Q: The target is a DUF3263 domain-containing protein from Rhodococcus: MMKRHDKELADFALRWLPFGGPTEEDILVNFGITKEQFHFRIRRMVDVYPESELGRALLRRLQAKAAVEANARFEQVQ

The starting antibody Fv has these heavy and light chains: VH: EVQLVESGGGLVKPGGSLKLSCTASGFTFSNDEVSWVRQTPEKRLEWVAFIFGYSSSKYYPDTVKGRFTISRDNAENTLYLQMSSLKSEDTAIYYCARSDRGYFNYWGLGTTLTVSS VL: DIQMTQSPSSLSASLGGRVTITCKASQDVDYFLAWYQHKPGKGPRLLIHYGKKLQPGIPSRFSGSGSGRDYSFSISNLEPEDVATYYCLQVWNSFSFGAGTKLELK

This is the structural model for those sequences.
């Protein structure tokens, strides 16, 4: 069973799902942490709750968005 | 209990501007994500703007970016869509919609914008 | 970015029958797909989210299935109130709707 604090973090991330995750500013305002710390907590949540489909989906989305943005940025430069 | 009522649609010439409004009841805009979604004459649905409830973050597809601005007035519990440099392709029924984790779970009845010479 | 190919564009079926509509995404959308019903003069109505989860108040004769890029939506025991246009929506990356399927009764 996911703890309430972890569920709040996951629910916050889901609001941003279509846009690849919350901005650094919004993470700081809502949780007082960096974007890197936020992503680290999502990864740890997957480790602690390996059966959580929500945690795995969030991690895949964050990783997929990073890959798409890197590819799009490369294409714009070329 | 949740109600969304759009207004401000009309007939506008190409290059013109128009501001749509959406008044909500049964929930507080300041806590929820809301969007504008339009239906074209060809019956296609297109998302056109998204605003977060407790942040100023706003998102638009490339088709309207730079021409449309979503905004909210929490004191009036009202969502706006300011549209400028309007094109015939912007002719549509415009819906406001409440989002729940990305899904549009409540919609208004829509307001019609026609862009024609 | 993500294109949704919805099939068929229209269909006609008998009362009490069953219909199936499909959507294929150009990329894996990991169940972040919804199905909507739209009737003229009203706003769209969310029927199913997360590929298969029925919204509260929606009859169980509506169902969704699929995974990855390939999703299906079915209506069993068709009723007159089901005459509408149906749309899929992906919410994995931005928002993309299928082109719609117009359902008519014979």
């Amino acid at each position: 069973m996911m703890k309430r604090h972890d569920k709040e973090l996951a629910d916050f991330a889901l609001r941003w799902l279509p846009f690849g995750g919350p901005t650094e500013e919004d993470i700081l305002v809502n949780f007082g942490i960096t974007k890197e710390q936020f992503h680290f907590r999502i990864r740890r949540m997957v480790d602690v709750y390996p059966e959580s489909e929500l945690g795995r989906a969030l991690l895949r989305r964050l990783q997929a968005k990073a890959a798409v943005e890197a590819n799009a940025r490369f294409e714009q430069v070329q | 209990e949740v109600q969304l009522v759009e207004s401000g649609g009309g007939l506008v010439k190409p290059g013109g501007s128009l501001k749509l409004s959406c008044t909500a009841s049964g929930f507080t805009f300041s806590n929820d994500e809301v969007s504008w979604v339009r239906q074209t004459p060809e019956k296609r649905l297109e998302w056109v703007a998204f605003i977060f409830g407790y942040s100023s973050s706003k998102y638009y597809p490339d088709t309207v970016k730079g021409r449309f601005t979503i905004s909210r007035d929490n004191a009036e519990n009202t969502l706006y869509l300011q549209m400028s440099s309007l094109k015939s392709e912007d002719t549509a029924i415009y819906y406001c919609a409440r989002s729940d984790r990305g899904y549009f779970n409540y919609w208004g009845l829509g307001t019609t914008l026609t862009v024609s010479s | 970015d993500i294109q949704m190919t919805q099939s068929p564009s229209s269909l006609s079926a008998s009362l009490g029958g069953r219909v199936t509509i499909t959507c294929k995404a150009s990329q894996d959308v990991d169940y972040f797909l919804a199905w909507y019903q739209h009737k003229p003069g009203k706003g769209p109505r969310l029927l199913i989210h997360y590929g298969k989860k029925l919204q509260p108040g929606i009859p169980s004769r509506f169902s969704g299935s699929g995974s990855g890029r390939d999703y299906s939506f079915s209506i069993s025991n068709l009723e007159p109130e089901d005459v509408a246009t149906y749309y899929c929506l992906q919410v994995w990356n931005s928002f993309s709707f299928g082109a719609g399927t117009k359902l008519e009764l014979k």

Where do they meet?

A: At a largely helical site, where L14, W16 and the loop residues P18 and F19 offer nonpolar surface beside the charged R15, R60 and R61. All structures and binding outcomes here are computed, not measured. Numbering is sequential along each chain. Antibody residues are marked heavy or light, and unmarked ones are the target's.

Q: What does W to Y at light position 92 do? The tryptophan lies against R60 and R61, with a backbone hydrogen bond to R61.

A: Predicted affinity rises, making this variant the parent sequence. Tyrosine keeps the R61 contacts but leaves R60. The smaller ring may fit better, though no new contact explains the gain.

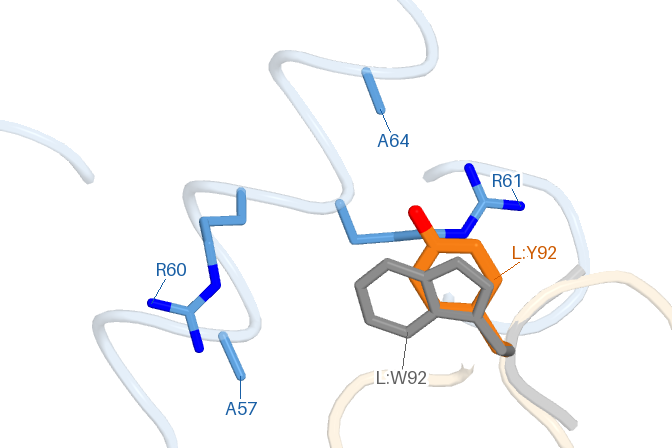
W to Y at light 92 near R60 and R61, with the old side chain gray, the new orange and target residues blue. Only one of the repeated predictions is pictured each time, with dashes for its possible hydrogen bonds; only those that persist from model to model count as bonds in the text.

Q: What about R to G at heavy 101, with Y to D at light 50, S to I at light 94 and F to W at light 95? Respectively, they contact D11 and L14; E53, L54 and A57; P18; and P18 and F19.

A: Predicted affinity falls sharply, and the parent stays. No reliable bound arrangement emerges. Glycine cannot keep the salt bridge to D11, but any of these mutations could contribute.

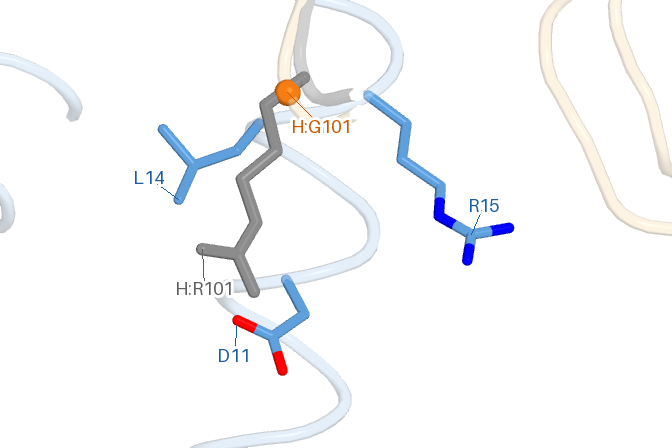
R to G at heavy 101, overlaid on the parent's pose, near D11, L14 and R15.

Q: Suppose the heavy chain takes E to D at 33, Y to D at 54, S to Y at 55 and G to S at 102. Heavy E33 pairs with R15, heavy Y54 grazes R15 and N30, heavy S55 hydrogen-bonds to D26, and heavy G102 brushes L14 and P18.

A: The set is predicted to be helpful and is carried forward. Both aspartates form salt bridges with R15. Heavy Y55 rests against F12, R15 and N30, hydrogen-bonding to N30, while heavy S102 bonds to the L14 and R15 backbone. Better pairing around R15 plausibly helps, though no mutation is isolated.

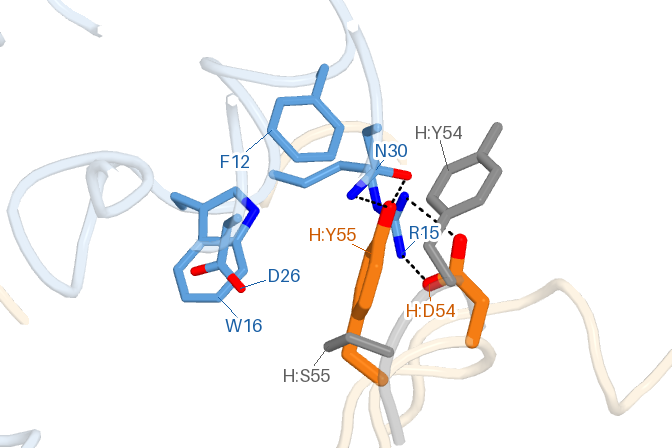
S to Y at heavy 55 and Y to D at heavy 54, near F12, R15 and N30.

Q: And S to N at heavy 102, where serine makes those backbone bonds and touches P18?

A: This is predicted to be harmful, so serine stays. Asparagine keeps L14 and P18 but loses the R15 bond, and contacts with R73, F74 and V77 vanish elsewhere. Those losses may account for the drop in this parent.

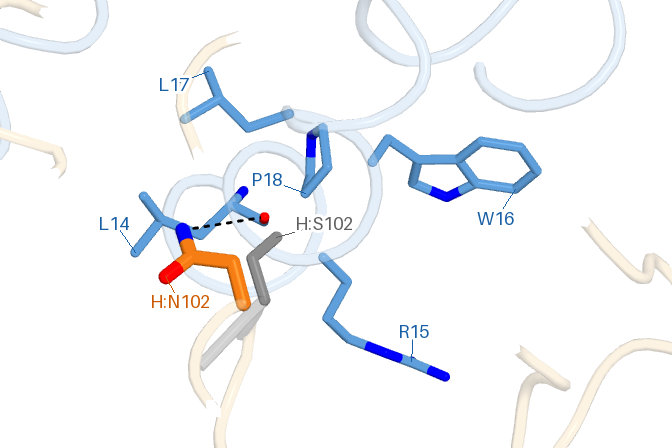
S to N at heavy 102, near L14, R15 and P18.

Q: Take F to Y at heavy 50, Y to D at heavy 55, Y to N at heavy 59 and D to E at light 30. Heavy F50 touches F19; heavy Y55 covers F12, R15 and N30; heavy Y59 meets W16, F19 and F74; light D30 meets A57 and R60.

A: Predicted affinity falls, leaving the parent unchanged. Heavy Y50 and light E30 retain F19 and R60 respectively, but heavy D55 has no lasting partner and heavy N59 keeps only F19. Lost aromatic surface is a plausible cause.

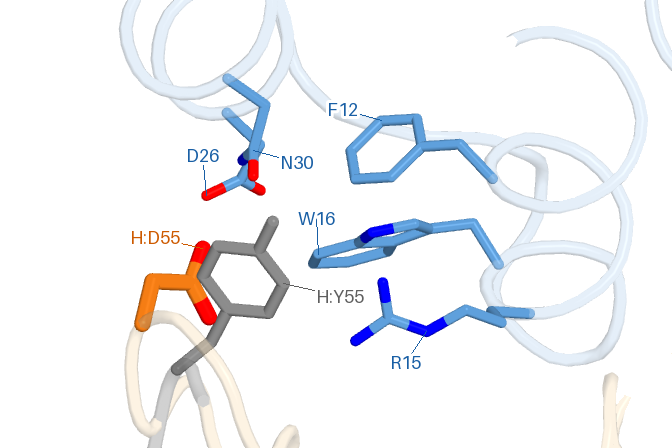
Y to D at heavy 55, near F12, R15 and N30.

Q: How does S to R at heavy 57 fare? The serine hydrogen-bonds to Q78.

A: It is predicted to be helpful and joins the parent sequence. Arginine lies along W16 and forms salt bridges with E25 and D26. Its length and charge seem to suit an aromatic ring beside acids, even as contacts with R73, F74 and V77 disappear.

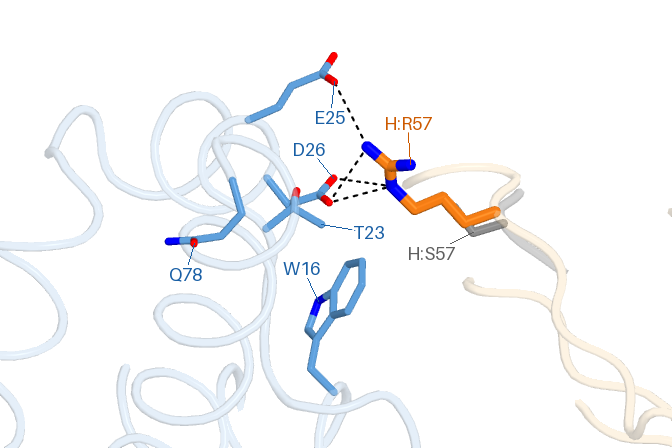
S to R at heavy 57, near W16, E25 and D26.

Q: What of Y to I at light 50, which sits against L14 and L54?

A: The mutation is predicted to be harmless, with no gain, and is not kept. Isoleucine makes no persistent contact, suggesting that the tyrosine's contribution is dispensable.

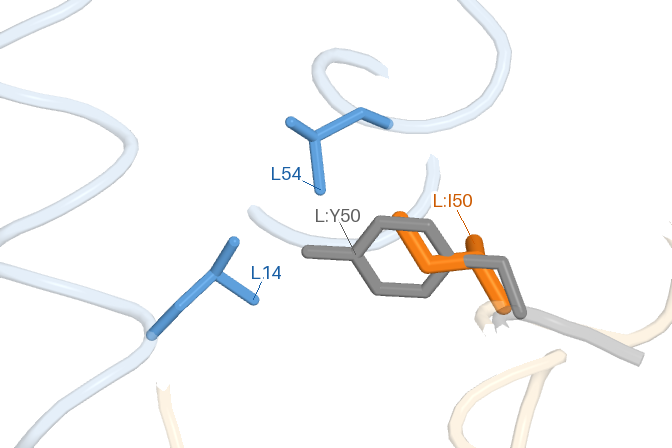
Y to I at light 50, near L14 and L54.

Q: Consider F to V at heavy 52, R to K at heavy 101, Y to M at light 50 and F to K at light 95. Heavy F52 spans R15, W16 and F19, heavy R101 meets D11 and L14, light Y50 touches L14 and L54, and light F95 covers P18 and F19.

A: Together they are predicted to be harmful and are dropped. Heavy V52 keeps only W16, light K95 only P18 and light M50 only L54, while heavy K101 lacks the salt bridge. Uncovering the hydrophobic F19 may be costly.

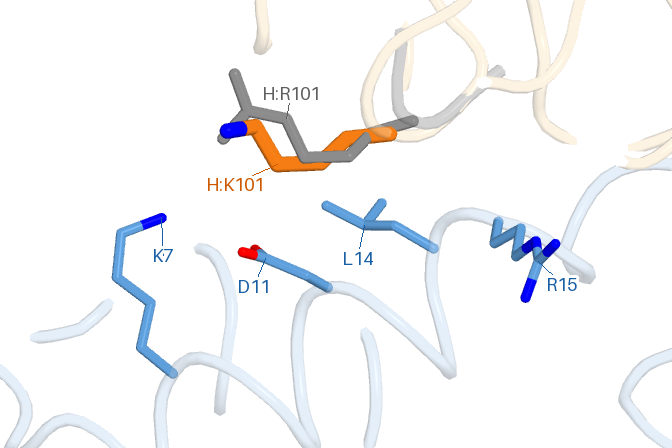
R to K at heavy 101, near K7, D11 and L14.

Q: What if S to N at heavy 102 comes with Y to K at light 31 and L to F at light 33? The serine bonds to the L14 and R15 backbone, the tyrosine skims E53, and the leucine has no regular target contact.

A: Predicted affinity rises, and all three enter the parent sequence. Light K31 forms a salt bridge with E53, heavy N102 bonds to L14 and nestles against it and P18, and light F33 stays off the target. Since the asparagine alone was unfavorable earlier, the new charge pair is a likely contributor, although an indirect effect of light F33 is possible.

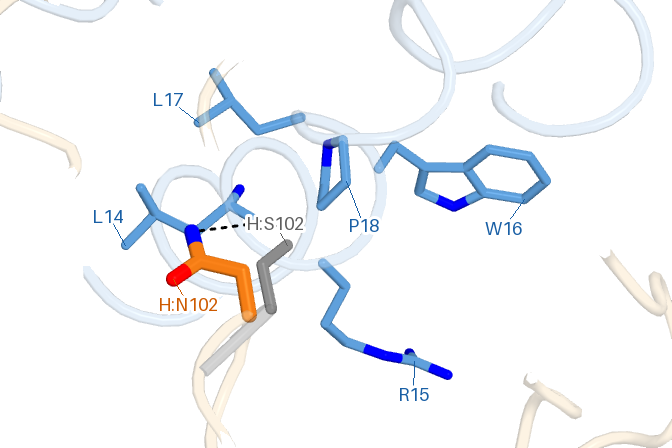
S to N at heavy 102, near L14, R15 and P18.

Q: How about Y to M at heavy 59, D to G at light 30 and S to R at light 94? These residues respectively touch W16 and F19, pair with R60, and bond backbone to backbone with P18.

A: A large fall in predicted affinity leaves the parent in place. Methionine loses W16 and glycine loses the salt bridge, though light D28 picks up R60. Light R94 keeps the backbone bond. The losses may add up, or arginine's bulk may fit poorly.

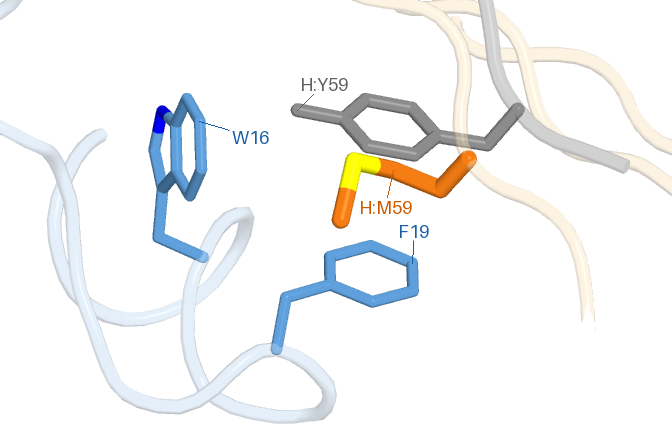
Y to M at heavy 59, near W16 and F19.

Q: And R to T at heavy 101? Arginine touches L14 and forms a salt bridge with D11, close to the similarly charged K7.

A: Predicted affinity falls, so arginine remains. Threonine keeps only L14, and is probably too short, as well as uncharged, to engage D11.

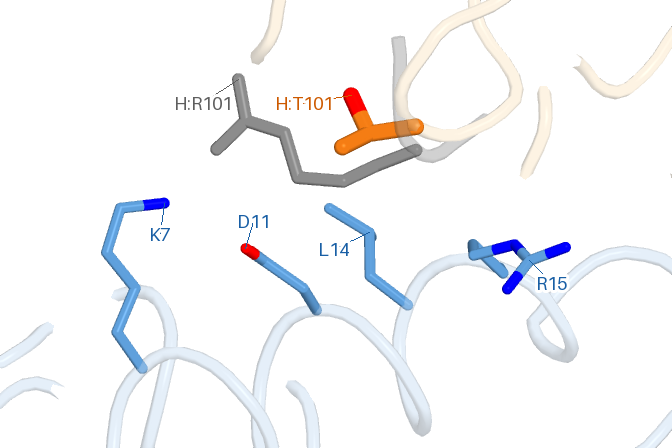
R to T at heavy 101, near D11 and L14.

Q: What happens with R to M there, plus Y to N at light 50 and S to N at light 94? Besides the arginine's contacts, light Y50 grazes E53, L54 and A57, and light S94 bonds to P18.

A: This variant is predicted to be harmful and is set aside. Methionine reaches D11, L14 and R15, light N50 loses touch, and light N94 keeps the backbone bond. The missing positive charge could matter, but it is not isolated.

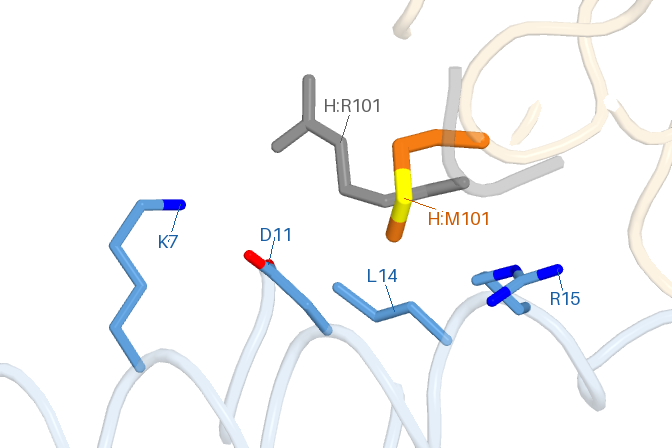
R to M at heavy 101, near D11, L14 and R15.

Q: Take F to Y at heavy 50, Y to D at light 50 and F to L at light 95. Both phenylalanines touch F19, light F95 also meets P18, and the tyrosine brushes E53, L54 and A57.

A: Predicted affinity falls, and the parent stands. Heavy Y50 and light L95 keep their partners, light D50 has none, and heavy R101 loses D11. That loss, or an acid placed near E53, might be responsible.

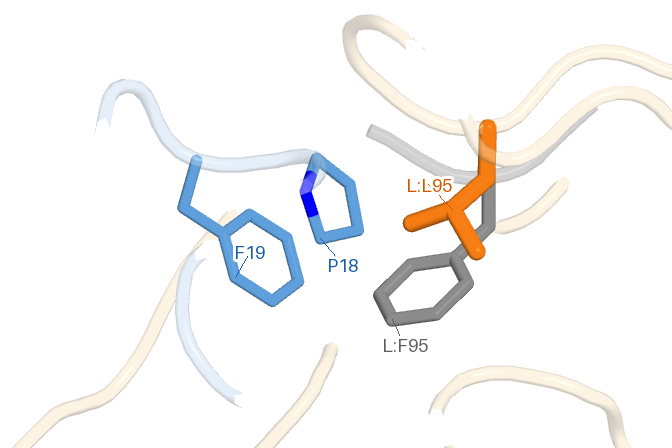
F to L at light 95, near P18 and F19.

Q: What does R to K at heavy 101 do alone, given arginine's contacts with D11 and L14?

A: Predicted affinity holds about level, and the parent is retained. Lysine touches both without the salt bridge. A long, positive side chain therefore seems sufficient, and the earlier lysine variant's drop probably involved its other mutations.

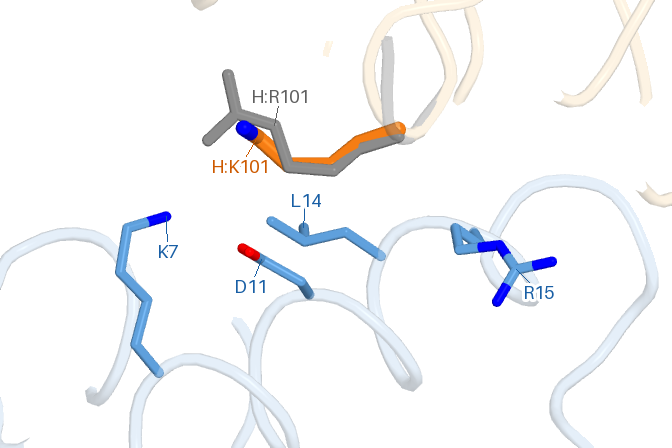
R to K at heavy 101, near K7, D11 and L14.

Q: And Y to W at light 92, where tyrosine lies against R61 and makes a backbone bond to it?

A: The reversal is predicted to be harmful, so tyrosine stays. Tryptophan keeps those contacts, while light K52 loses its salt bridge to E53. Both comparisons favor tyrosine, for reasons the local contacts leave unclear.

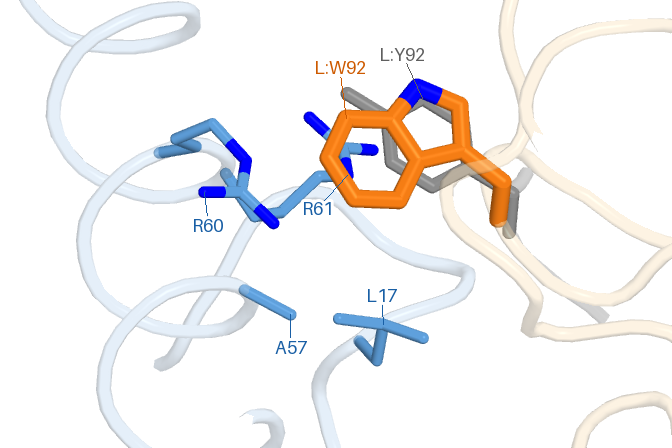
Y to W at light 92, near R60 and R61.

Q: Which design is best overall?

A: The variant that introduced light K31, with predicted affinity far above the start. It carries heavy D33, D54, Y55, R57 and N102, and light K31, F33 and Y92: VH: EVQLVESGGGLVKPGGSLKLSCTASGFTFSNDDVSWVRQTPEKRLEWVAFIFGDYSRKYYPDTVKGRFTISRDNAENTLYLQMSSLKSEDTAIYYCARSDRNYFNYWGLGTTLTVSS VL: DIQMTQSPSSLSASLGGRVTITCKASQDVDKFFAWYQHKPGKGPRLLIHYGKKLQPGIPSRFSGSGSGRDYSFSISNLEPEDVATYYCLQVYNSFSFGAGTKLELK

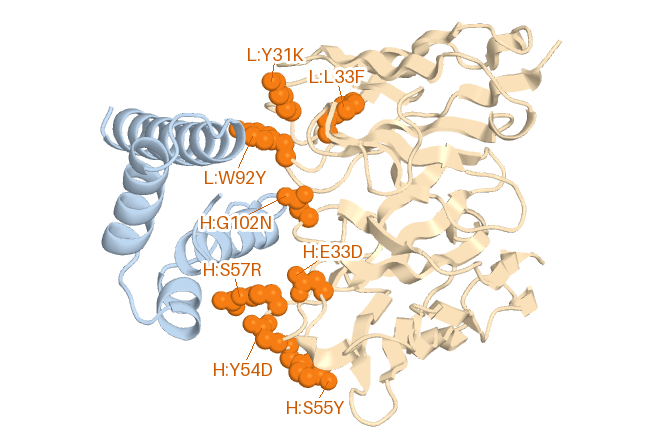
The final complex, with the target pale blue, the antibody pale orange and side chains changed from the start as orange spheres.

Q: What does this target want from a binder?

A: The predictions favor aromatic cover for W16, P18 and F19, supplied by heavy W47, F50, F52 and Y59 and light F95, with light F32 against L14, L17, L54 and A57. Around these they favor complementary charges: heavy D33 for R15, light D30 for R60, heavy R57 for D26, and light K31 and K52 for E53. Heavy N102 and light S94 provide hydrogen bonds to the target's backbone.

Single mutations give the clearest support to arginine at heavy 57, tyrosine at light 92 and a long, positive side chain at heavy 101, while light 50 tolerates isoleucine. The predictions disfavor a short, neutral residue at heavy 101, tryptophan at light 92 and, on evidence from combined mutations only, removing the rings around W16 and F19.